Biochemist: The target is a carrier domain-containing protein from the Rhizobium/Agrobacterium group, possibly just one domain of it.

Target sequence: MTESIKEQTQLIVDWIKTLNDGMRDVDLDEDLFDSGLVSSLKFMQLVLLIERVTGQEVDMDSVELEQFSSVNAIVDNFLLPTPALNNVV

Starting nanobody: QVQLQESGGGLVQAGGSLRLSCAASRSIGRAPELNWYRQPPGMQRELVATIDILGGLNYADSVKGRFTISRDRARNTVYLQMNSLKPEDTGVYYCNADMLLEIDEPPEEYWGQGTQVTVSS

Predicted structure:
């Protein structure tokens, strides 16, 4: 059972806030890599979080860093194609 | 568990080249960092090269311009291309990875058993 896209997005936003020590709101279009928010370890944690919230594995052989460049990029590339439960369930 | 196995070592004359391979039993595409270390005779193990998941590269000063780390995610293999080899490059070379298996747990560290590189003058 997956959460709605709004709930999934909020979980990701909440995690990103921890990278800033919770000090500021997250701009959904902010580039996560240019701002220095996401290191190599944090990037893999982000991938694992996306897999947890969507229930689907990320294909690391085909992934490009641009797909994770902002919260909105993550939504567009990983959350929107998911049959999030918007449906009969 | 992840298993790492090095190969490609051997005896080579100074100025020569070798390519080391490190085969992984699980996807290396999930390792935040992949490393090559070496242990020269009678000395401590030292970092040689790093490739991180974001594509960042780091090399020891003594090997810059001569060694190149790379990976092939589809084959779960990390490489070390060693050119212009010197006798001081002699040692046992180890593949190393940290693996993050669960978001809430610290990474686990894995080492290969090593492959001998001997550079004769």
């Amino acid at each position: 059972m997956t959460e709605s896209i709004k709930e999934q997005t909020q979980l990701i936003v909440d995690w990103i806030k921890t990278l800033n020590d919770g000090m500021r709101d997250v701009d959904l279009d902010e580039d996560l890599f240019d701002s220095g928010l996401v290191s190599s370890l944090k990037f893999m944690q982000l991938v694992l979080l996306i897999e947890r919230v969507t229930g689907q594995e990320v294909d690391m052989d085909s992934v490009e860093l641009e797909q994770f460049s902002s919260v909105n990029a993550i939504v567009d590339n990983f959350l929107l194609p998911t049959p999030a439960l918007n449906n009969v369930v | 568990q992840v298993q790492l196995q090095e190969s490609g070592g051997g005896l080579v004359q100074a100025g020569g080249s070798l390519r080391l391979s490190c085969a992984a039993s699980r996807s290396i595409g999930r390792a935040p960092e992949l490393n090559w270390y070496r242990q020269p005779p009678g000395m401590q193990r030292e970092l040689v090269a790093t490739i991180d998941i974001l594509g960042g590269l780091n090399y020891a000063d003594s090997v810059k311009g001569r060694f190149t780390i790379s990976r092939d995610r589809a084959r779960n293999t990390v490489y070390l291309q060693m050119n212009s080899l010197k006798p001081e490059d002699t040692g046992v070379y180890y593949c190393n990875a940290d693996m993050l298996l669960e978001i809430d747990e610290p990474p686990e560290e894995y080492w290969g058993q090593g492959t001998q590189v001997t550079v004769s003058s």

Where is the site?

Structural biologist: It is a largely hydrophobic helical surface, including target Phe43, Met44 and Leu48, bordered by loops and by the charged Glu51 and Arg52. All structures and binding changes here are computed, with no measurement to confirm them. Numbering runs sequentially along each chain, without an antibody scheme.

Biochemist: Mutations are always in the binder, each made on the best design so far, the incumbent. What does Leu100Ile do in CDR3?

Structural biologist: The leucine lies against target Met44, Gln45 and Leu48. The predicted effect is neutral, so the incumbent stays. Isoleucine trades Gln45 for Leu41, apparently an even exchange.

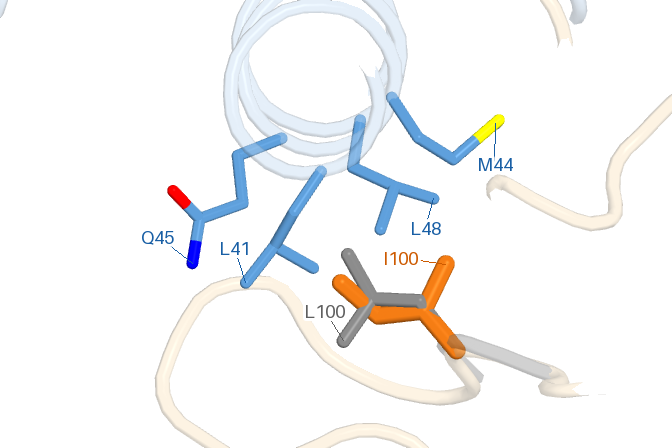
Leu100Ile beside target Leu41, Met44, Gln45 and Leu48, with the old side chain gray, the new orange and the target blue. Here and below, any dashes link polar atoms that lie close in one sampled model; the description keeps to bonds found in a majority of the models.

Biochemist: What about Arg30Lys in CDR1 with Ile53Pro in CDR2?

Structural biologist: Arg30 forms salt bridges with target Glu51 and Glu57, hydrogen-bonds to the Val58 backbone and touches Met44 and Met60. Ile53 meets target Ser40 and Phe43. The pair is expected to hurt badly and is dropped. No reliable binding arrangement emerges, and either mutation could be responsible.

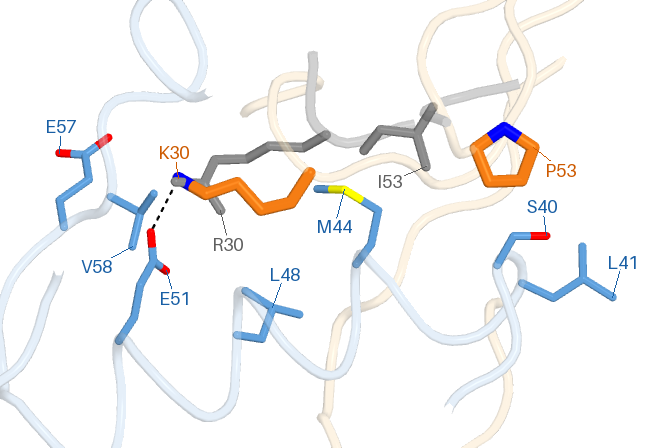
Arg30Lys and Ile53Pro near target Ser40, Met44, Glu51 and Glu57.

Biochemist: And Pro32Gly, in CDR1?

Structural biologist: Proline rests on target Ser40 and Leu41. The modelled interface deteriorates sharply, so proline stays. The binder's placement becomes uncertain, perhaps because glycine removes packing and loosens the loop.

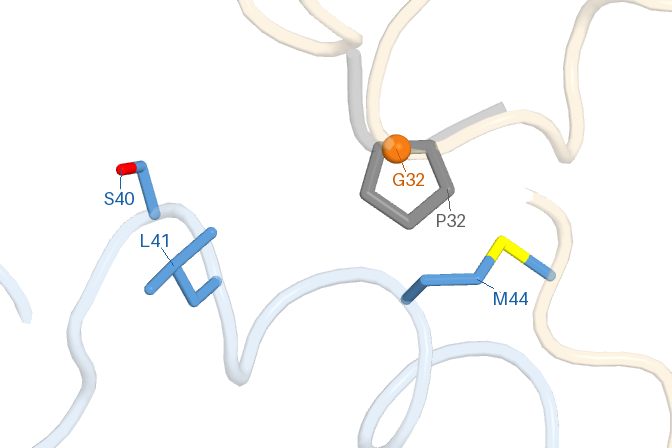
Pro32Gly with target Ser40, Leu41 and Met44.

Biochemist: How does Arg30Asp fare with Ile53Ser?

Structural biologist: These replace the arginine reaching target Glu51 and Glu57 and the isoleucine on Phe43. The predicted effect is strongly negative, and neither is kept. There is no dependable complex to inspect, and charge reversal cannot be separated from lost hydrophobic bulk.

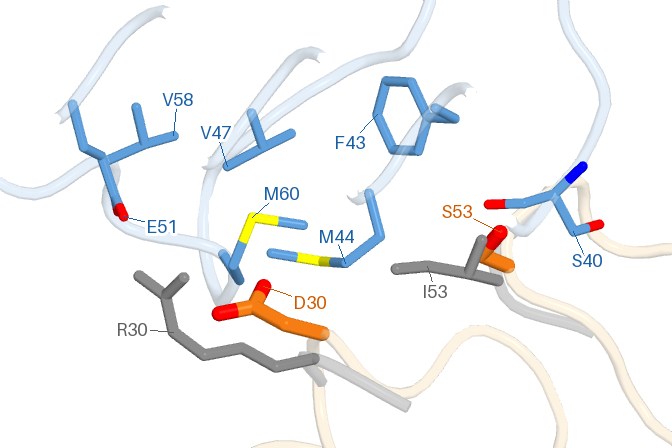
Arg30Asp and Ile53Ser laid onto the earlier pose, near target Phe43 and Glu51.

Biochemist: What happens with Pro32Val?

Structural biologist: This again replaces the proline on target Ser40 and Leu41. The modelled interface improves, giving a new incumbent. Valine keeps those contacts and adds Met44, probably filling the hydrophobic surface better. Elsewhere, binder Arg73 gains a hydrogen bond to the target's Met60 backbone, while binder Asp104 loses its salt bridge to target Arg52.

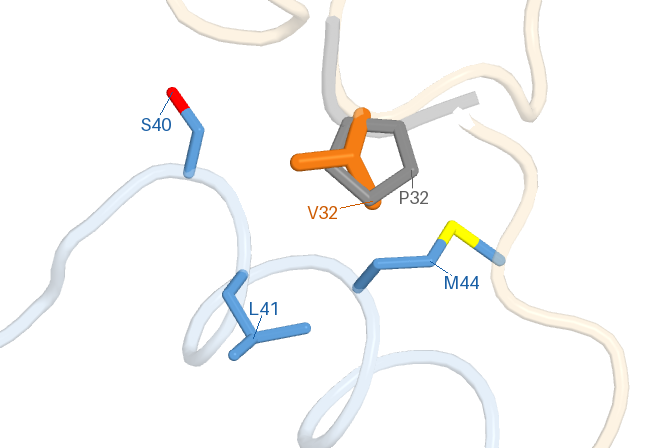
Pro32Val against target Ser40, Leu41 and Met44.

Biochemist: What about Leu54Val, in CDR2?

Structural biologist: Leucine here touches target Phe33, Ser39, Ser40, Phe43 and Leu65. The mutation is expected to hurt and is discarded. Valine retains only Phe43 and Leu65, so it seems too short, and the return of the Asp104 salt bridge does not compensate.

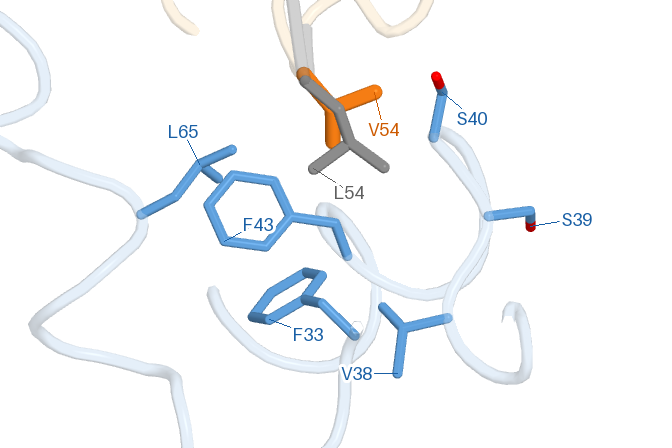
Leu54Val near target Phe33, Phe43 and Leu65.

Biochemist: And Arg30Asp alone?

Structural biologist: In the incumbent, arginine engages target Glu51, the Val58 backbone, Met44 and Met60. The predicted effect is severely negative, so arginine stays. No trustworthy pose results, plausibly because aspartate is short and brings negative charge toward Glu51.

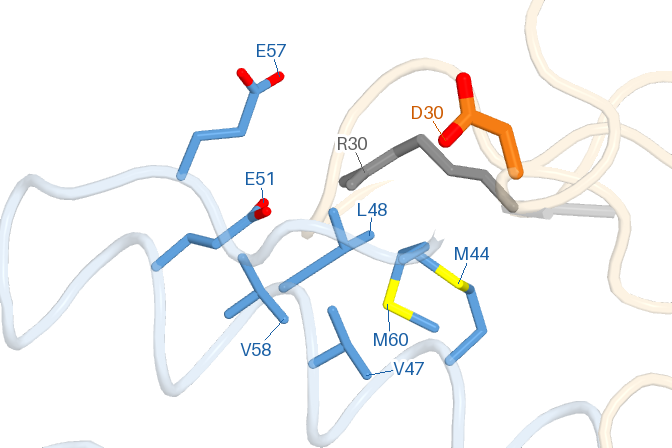
Arg30Asp laid onto the earlier pose, near target Glu51, Glu57 and Val58.

Biochemist: How about Arg30Phe?

Structural biologist: It replaces the same mix of polar bonds and methionine packing. This is expected to hurt greatly and is rejected. The pose is again unreliable. A ring might suit the target's methionines, but it offers neither the salt bridge nor the hydrogen bond.

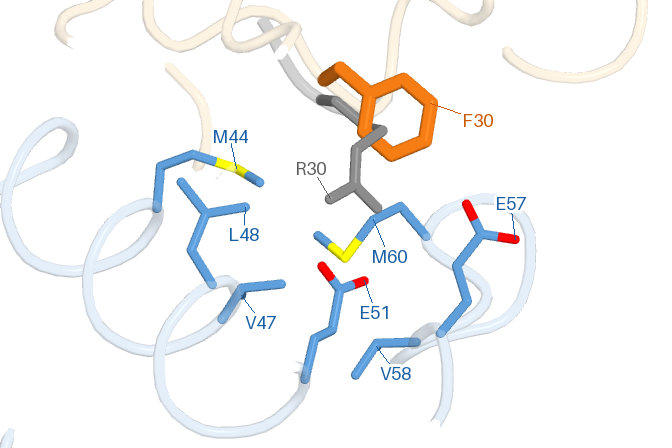
Arg30Phe laid onto the earlier pose, near target Met44, Glu51 and Met60.

Biochemist: What do Leu101Tyr and Ile103Leu do in CDR3?

Structural biologist: Leu101 grazes target Leu48. Ile103 lies on target Gln45, Leu48 and Leu49, with a backbone hydrogen bond to Gln45. The predicted effect is positive, and both enter the incumbent. Tyr101 remains peripheral, while Leu103 loses the hydrogen bond but extends its packing to Arg52. The Asp104 salt bridge returns, and binder Arg30 leaves target Met60. Better fit at 103 is plausible, but neither mutation is tried alone.

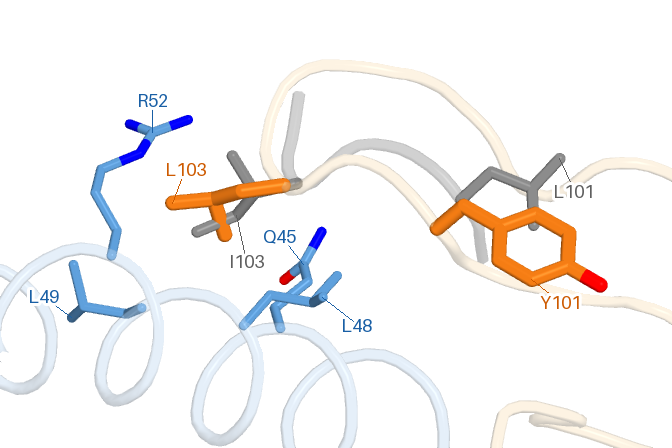
Ile103Leu and Leu101Tyr with target Gln45, Leu48, Leu49 and Arg52.

Biochemist: And Leu54Ile with Leu103His?

Structural biologist: Leu54 contacts target Phe33, Ser40, Phe43 and Leu65, while Leu103 spans Gln45, Leu48, Leu49 and Arg52. The modelled interface deteriorates, and both leucines stay. Ile54 keeps those neighbours and adds Ser39. His103 hydrogen-bonds to target Trp15 and Gln45 but abandons Leu49 and Arg52. Binder Asp52 loses its hydrogen bond to target Ser40, and Asp104 its salt bridge. Those losses may matter, though either mutation could cause them.

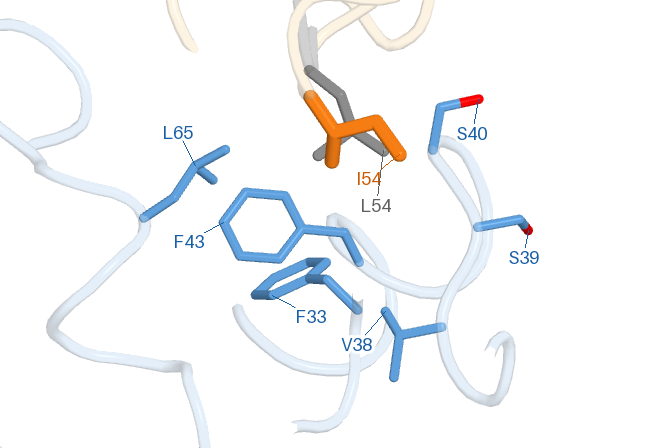
Leu54Ile among target Phe33, Ser40, Phe43 and Leu65.

Biochemist: What of Ala31Leu, in CDR1?

Structural biologist: Alanine makes no consistent contact with the target. The modelled interface is about as good as before, so the incumbent stands. Leucine only brushes target Met44, while binder Arg30 shifts from Met44 and Val58 toward Leu48. The extra bulk seems to find little to grip.

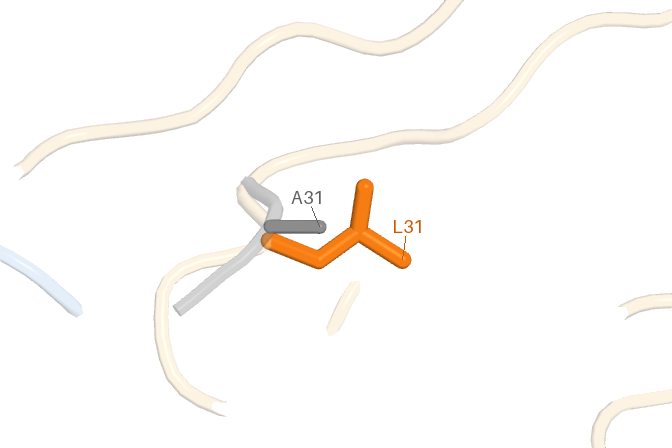
Ala31Leu, with no target residue close enough to be drawn.

Biochemist: How do Leu54Phe and Leu100Gly fare together?

Structural biologist: Leu54 sits by target Phe33, Phe43 and Leu65, and Leu100 covers Met44, Gln45 and Leu48. The predicted effect is heavily negative, and the pair is dropped. No convincing complex forms. Crowding at 54, lost packing at 100, or both could explain it.

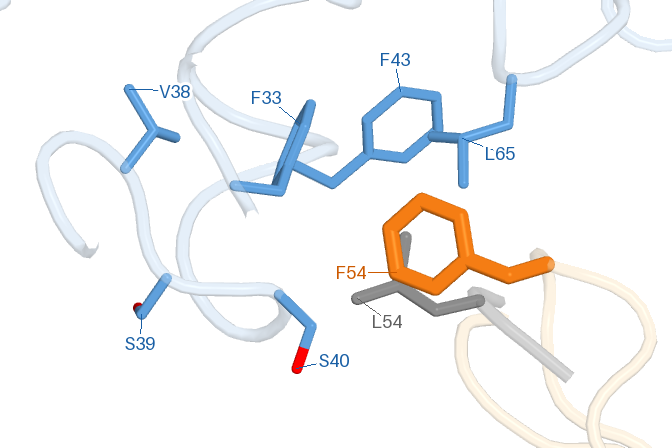
Leu54Phe near target Phe33, Phe43 and Leu65.

Biochemist: And Leu103Glu?

Structural biologist: This leucine lies across target Gln45, Leu48, Leu49 and Arg52. The mutation is expected to hurt, so leucine remains. Glutamate makes a salt bridge to Arg52 and a backbone hydrogen bond to Gln45, but Leu49 contact and the Asp104 bridge disappear. It apparently swaps one ion pair for another while sacrificing hydrophobic packing.

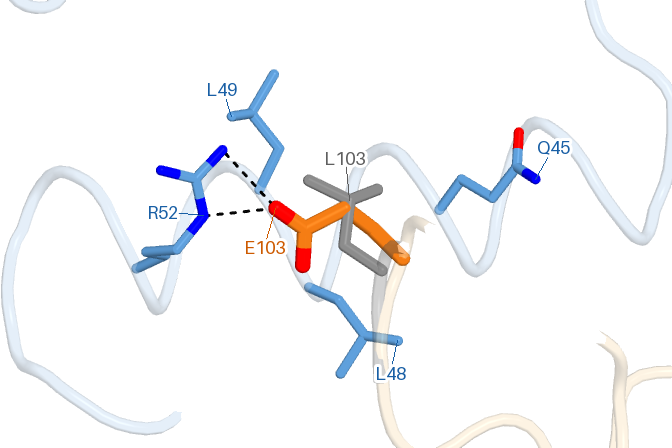
Leu103Glu with target Gln45, Leu48, Leu49 and Arg52.

Biochemist: What about Leu100Tyr with Tyr101Trp?

Structural biologist: Leu100 covers target Met44, Gln45 and Leu48, and Tyr101 skims Leu48. The modelled interface deteriorates, leaving the incumbent in place. Tyr100 adds Leu41 and a hydrogen bond to Gln45, while Trp101 remains marginal. These contacts do not explain the decline.

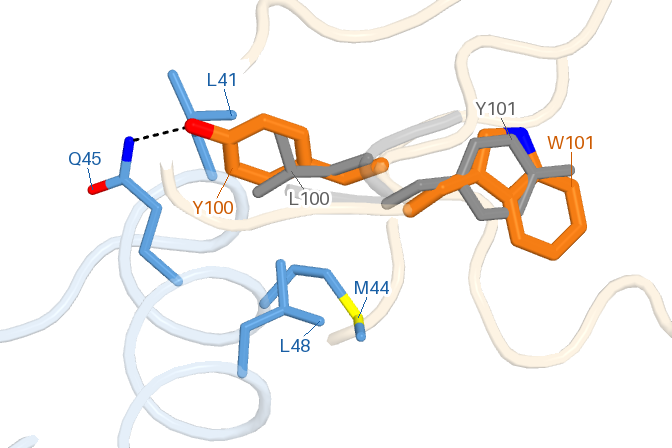
Leu100Tyr and Tyr101Trp with target Leu41, Met44, Gln45 and Leu48.

Biochemist: How does Leu54Tyr do?

Structural biologist: Leucine nestles among target Phe33, Ser40, Phe43 and Leu65. The predicted effect is strongly negative, so it stays. Tyrosine keeps these contacts and hydrogen-bonds to the backbone of target Val38, Ser39 and Ser40, but binder Asp52 loses its hold on Ser40. The larger side chain may disrupt that neighbouring interaction.

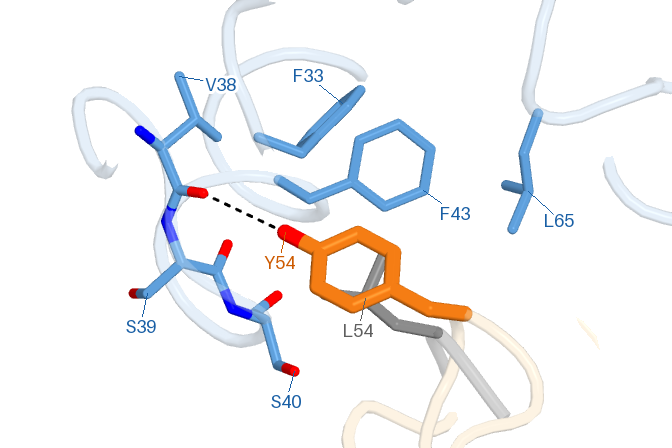
Leu54Tyr beside target Val38, Ser39, Ser40 and Phe43.

Biochemist: And Ile53Trp?

Structural biologist: Isoleucine touches target Ser40 and Phe43. The mutation is expected to help and joins the incumbent. Tryptophan spreads over Phe43, Met44, Met60 and Val63, and the binder backbone at 53 and 54 now hydrogen-bonds to Ser40. Binder Arg30 moves from Met44 to Met60. The broad ring probably covers hydrophobic surface beyond isoleucine's reach.

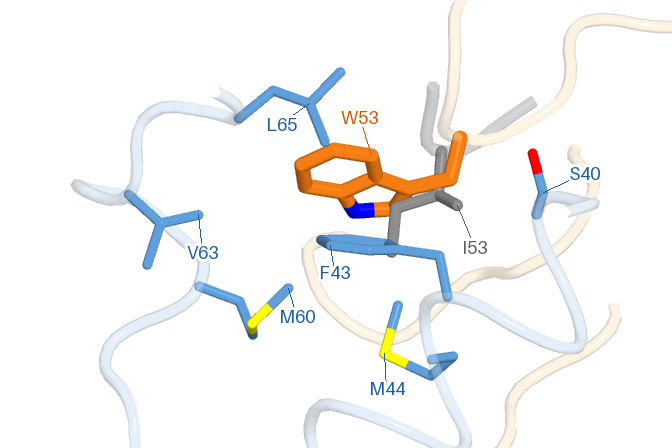
Ile53Trp against target Phe43, Met44, Met60 and Val63.

Biochemist: What about Gly29Ala in CDR1 with Leu54Met?

Structural biologist: Gly29 lightly contacts target Met44, Met60 and Asp61. Leu54 now lies on target Ser39, Ser40 and Leu65, with its backbone bond to Ser40. The modelled interface deteriorates, and neither is kept. Ala29 settles on Met60. Met54 keeps the bond but trades Ser40 and Leu65 packing for Phe33, Val38 and Phe43. That shift may be costly, though alanine could contribute.

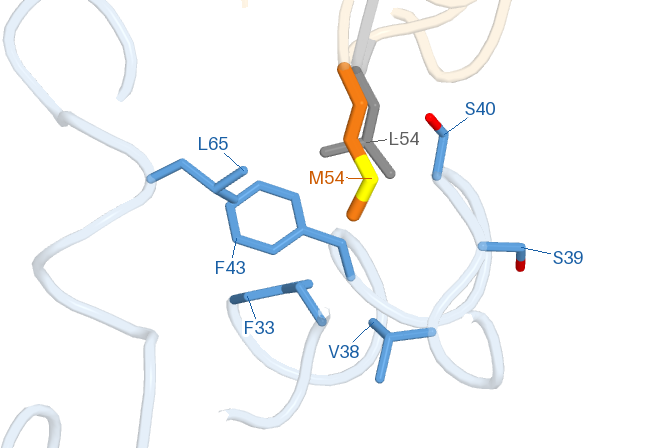
Leu54Met near target Phe33, Val38, Ser39 and Phe43.

Biochemist: And Gly29Ala with Leu54Gln?

Structural biologist: The same glycine by target Met60 and leucine on Ser39, Ser40 and Leu65 are replaced. The pair is expected to hurt substantially and is discarded. Ala29 again meets Met60, but Gln54 makes only glancing contacts and loses the backbone bond. Since both trials share Ala29, the steeper decline points to polar glutamine suiting this spot less than methionine.

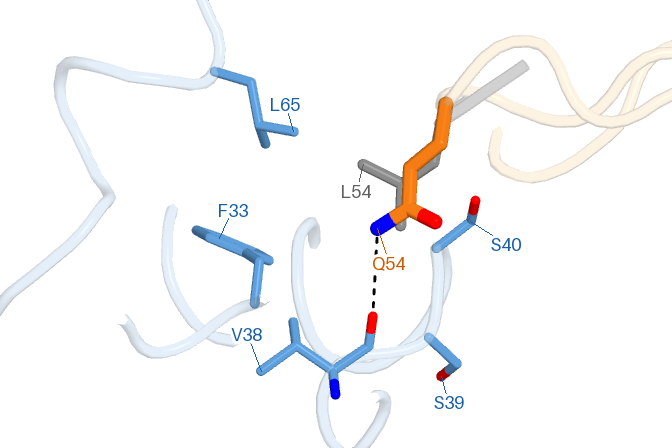
Leu54Gln near target Phe33, Val38, Ser39 and Ser40.

Biochemist: Which design comes out best overall?

Structural biologist: The one carrying Pro32Val, Ile53Trp, Leu101Tyr and Ile103Leu. Its interface is confidently modelled, and it is predicted to bind far better than the start.

Final sequence: QVQLQESGGGLVQAGGSLRLSCAASRSIGRAVELNWYRQPPGMQRELVATIDWLGGLNYADSVKGRFTISRDRARNTVYLQMNSLKPEDTGVYYCNADMLYELDEPPEEYWGQGTQVTVSS

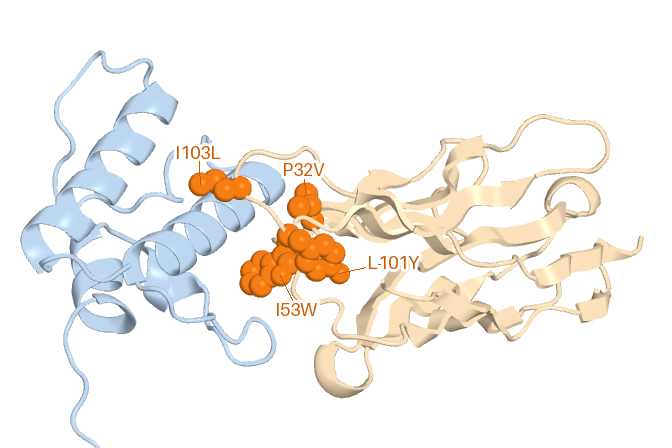
The final complex, with the target pale blue, the binder pale orange and side chains that differ from the start as orange spheres.

Biochemist: So what does this target want from a binder?

Structural biologist: The predictions favor well-fitted hydrophobic side chains with a few polar anchors. In CDR1, they favor Arg30 reaching target Glu51 and the Val58 backbone, and Val32 on Ser40, Leu41 and Met44. In CDR2, Asp52 holds target Ser40, a broad Trp53 covers Phe43, Met44, Met60 and Val63, and leucine is preferred at 54. In CDR3, they favor leucine or isoleucine at 100 and leucine at 103 along target Leu48, with Asp104 near Arg52, although that salt bridge appears dispensable. Binder positions 31 and 101 make little contact.

They disfavor replacing Arg30, glycine at 32, glutamate at 103, and shorter, aromatic or polar side chains at 54. A new hydrogen bond or salt bridge is unlikely to pay if it displaces existing packing or a neighbour's anchor.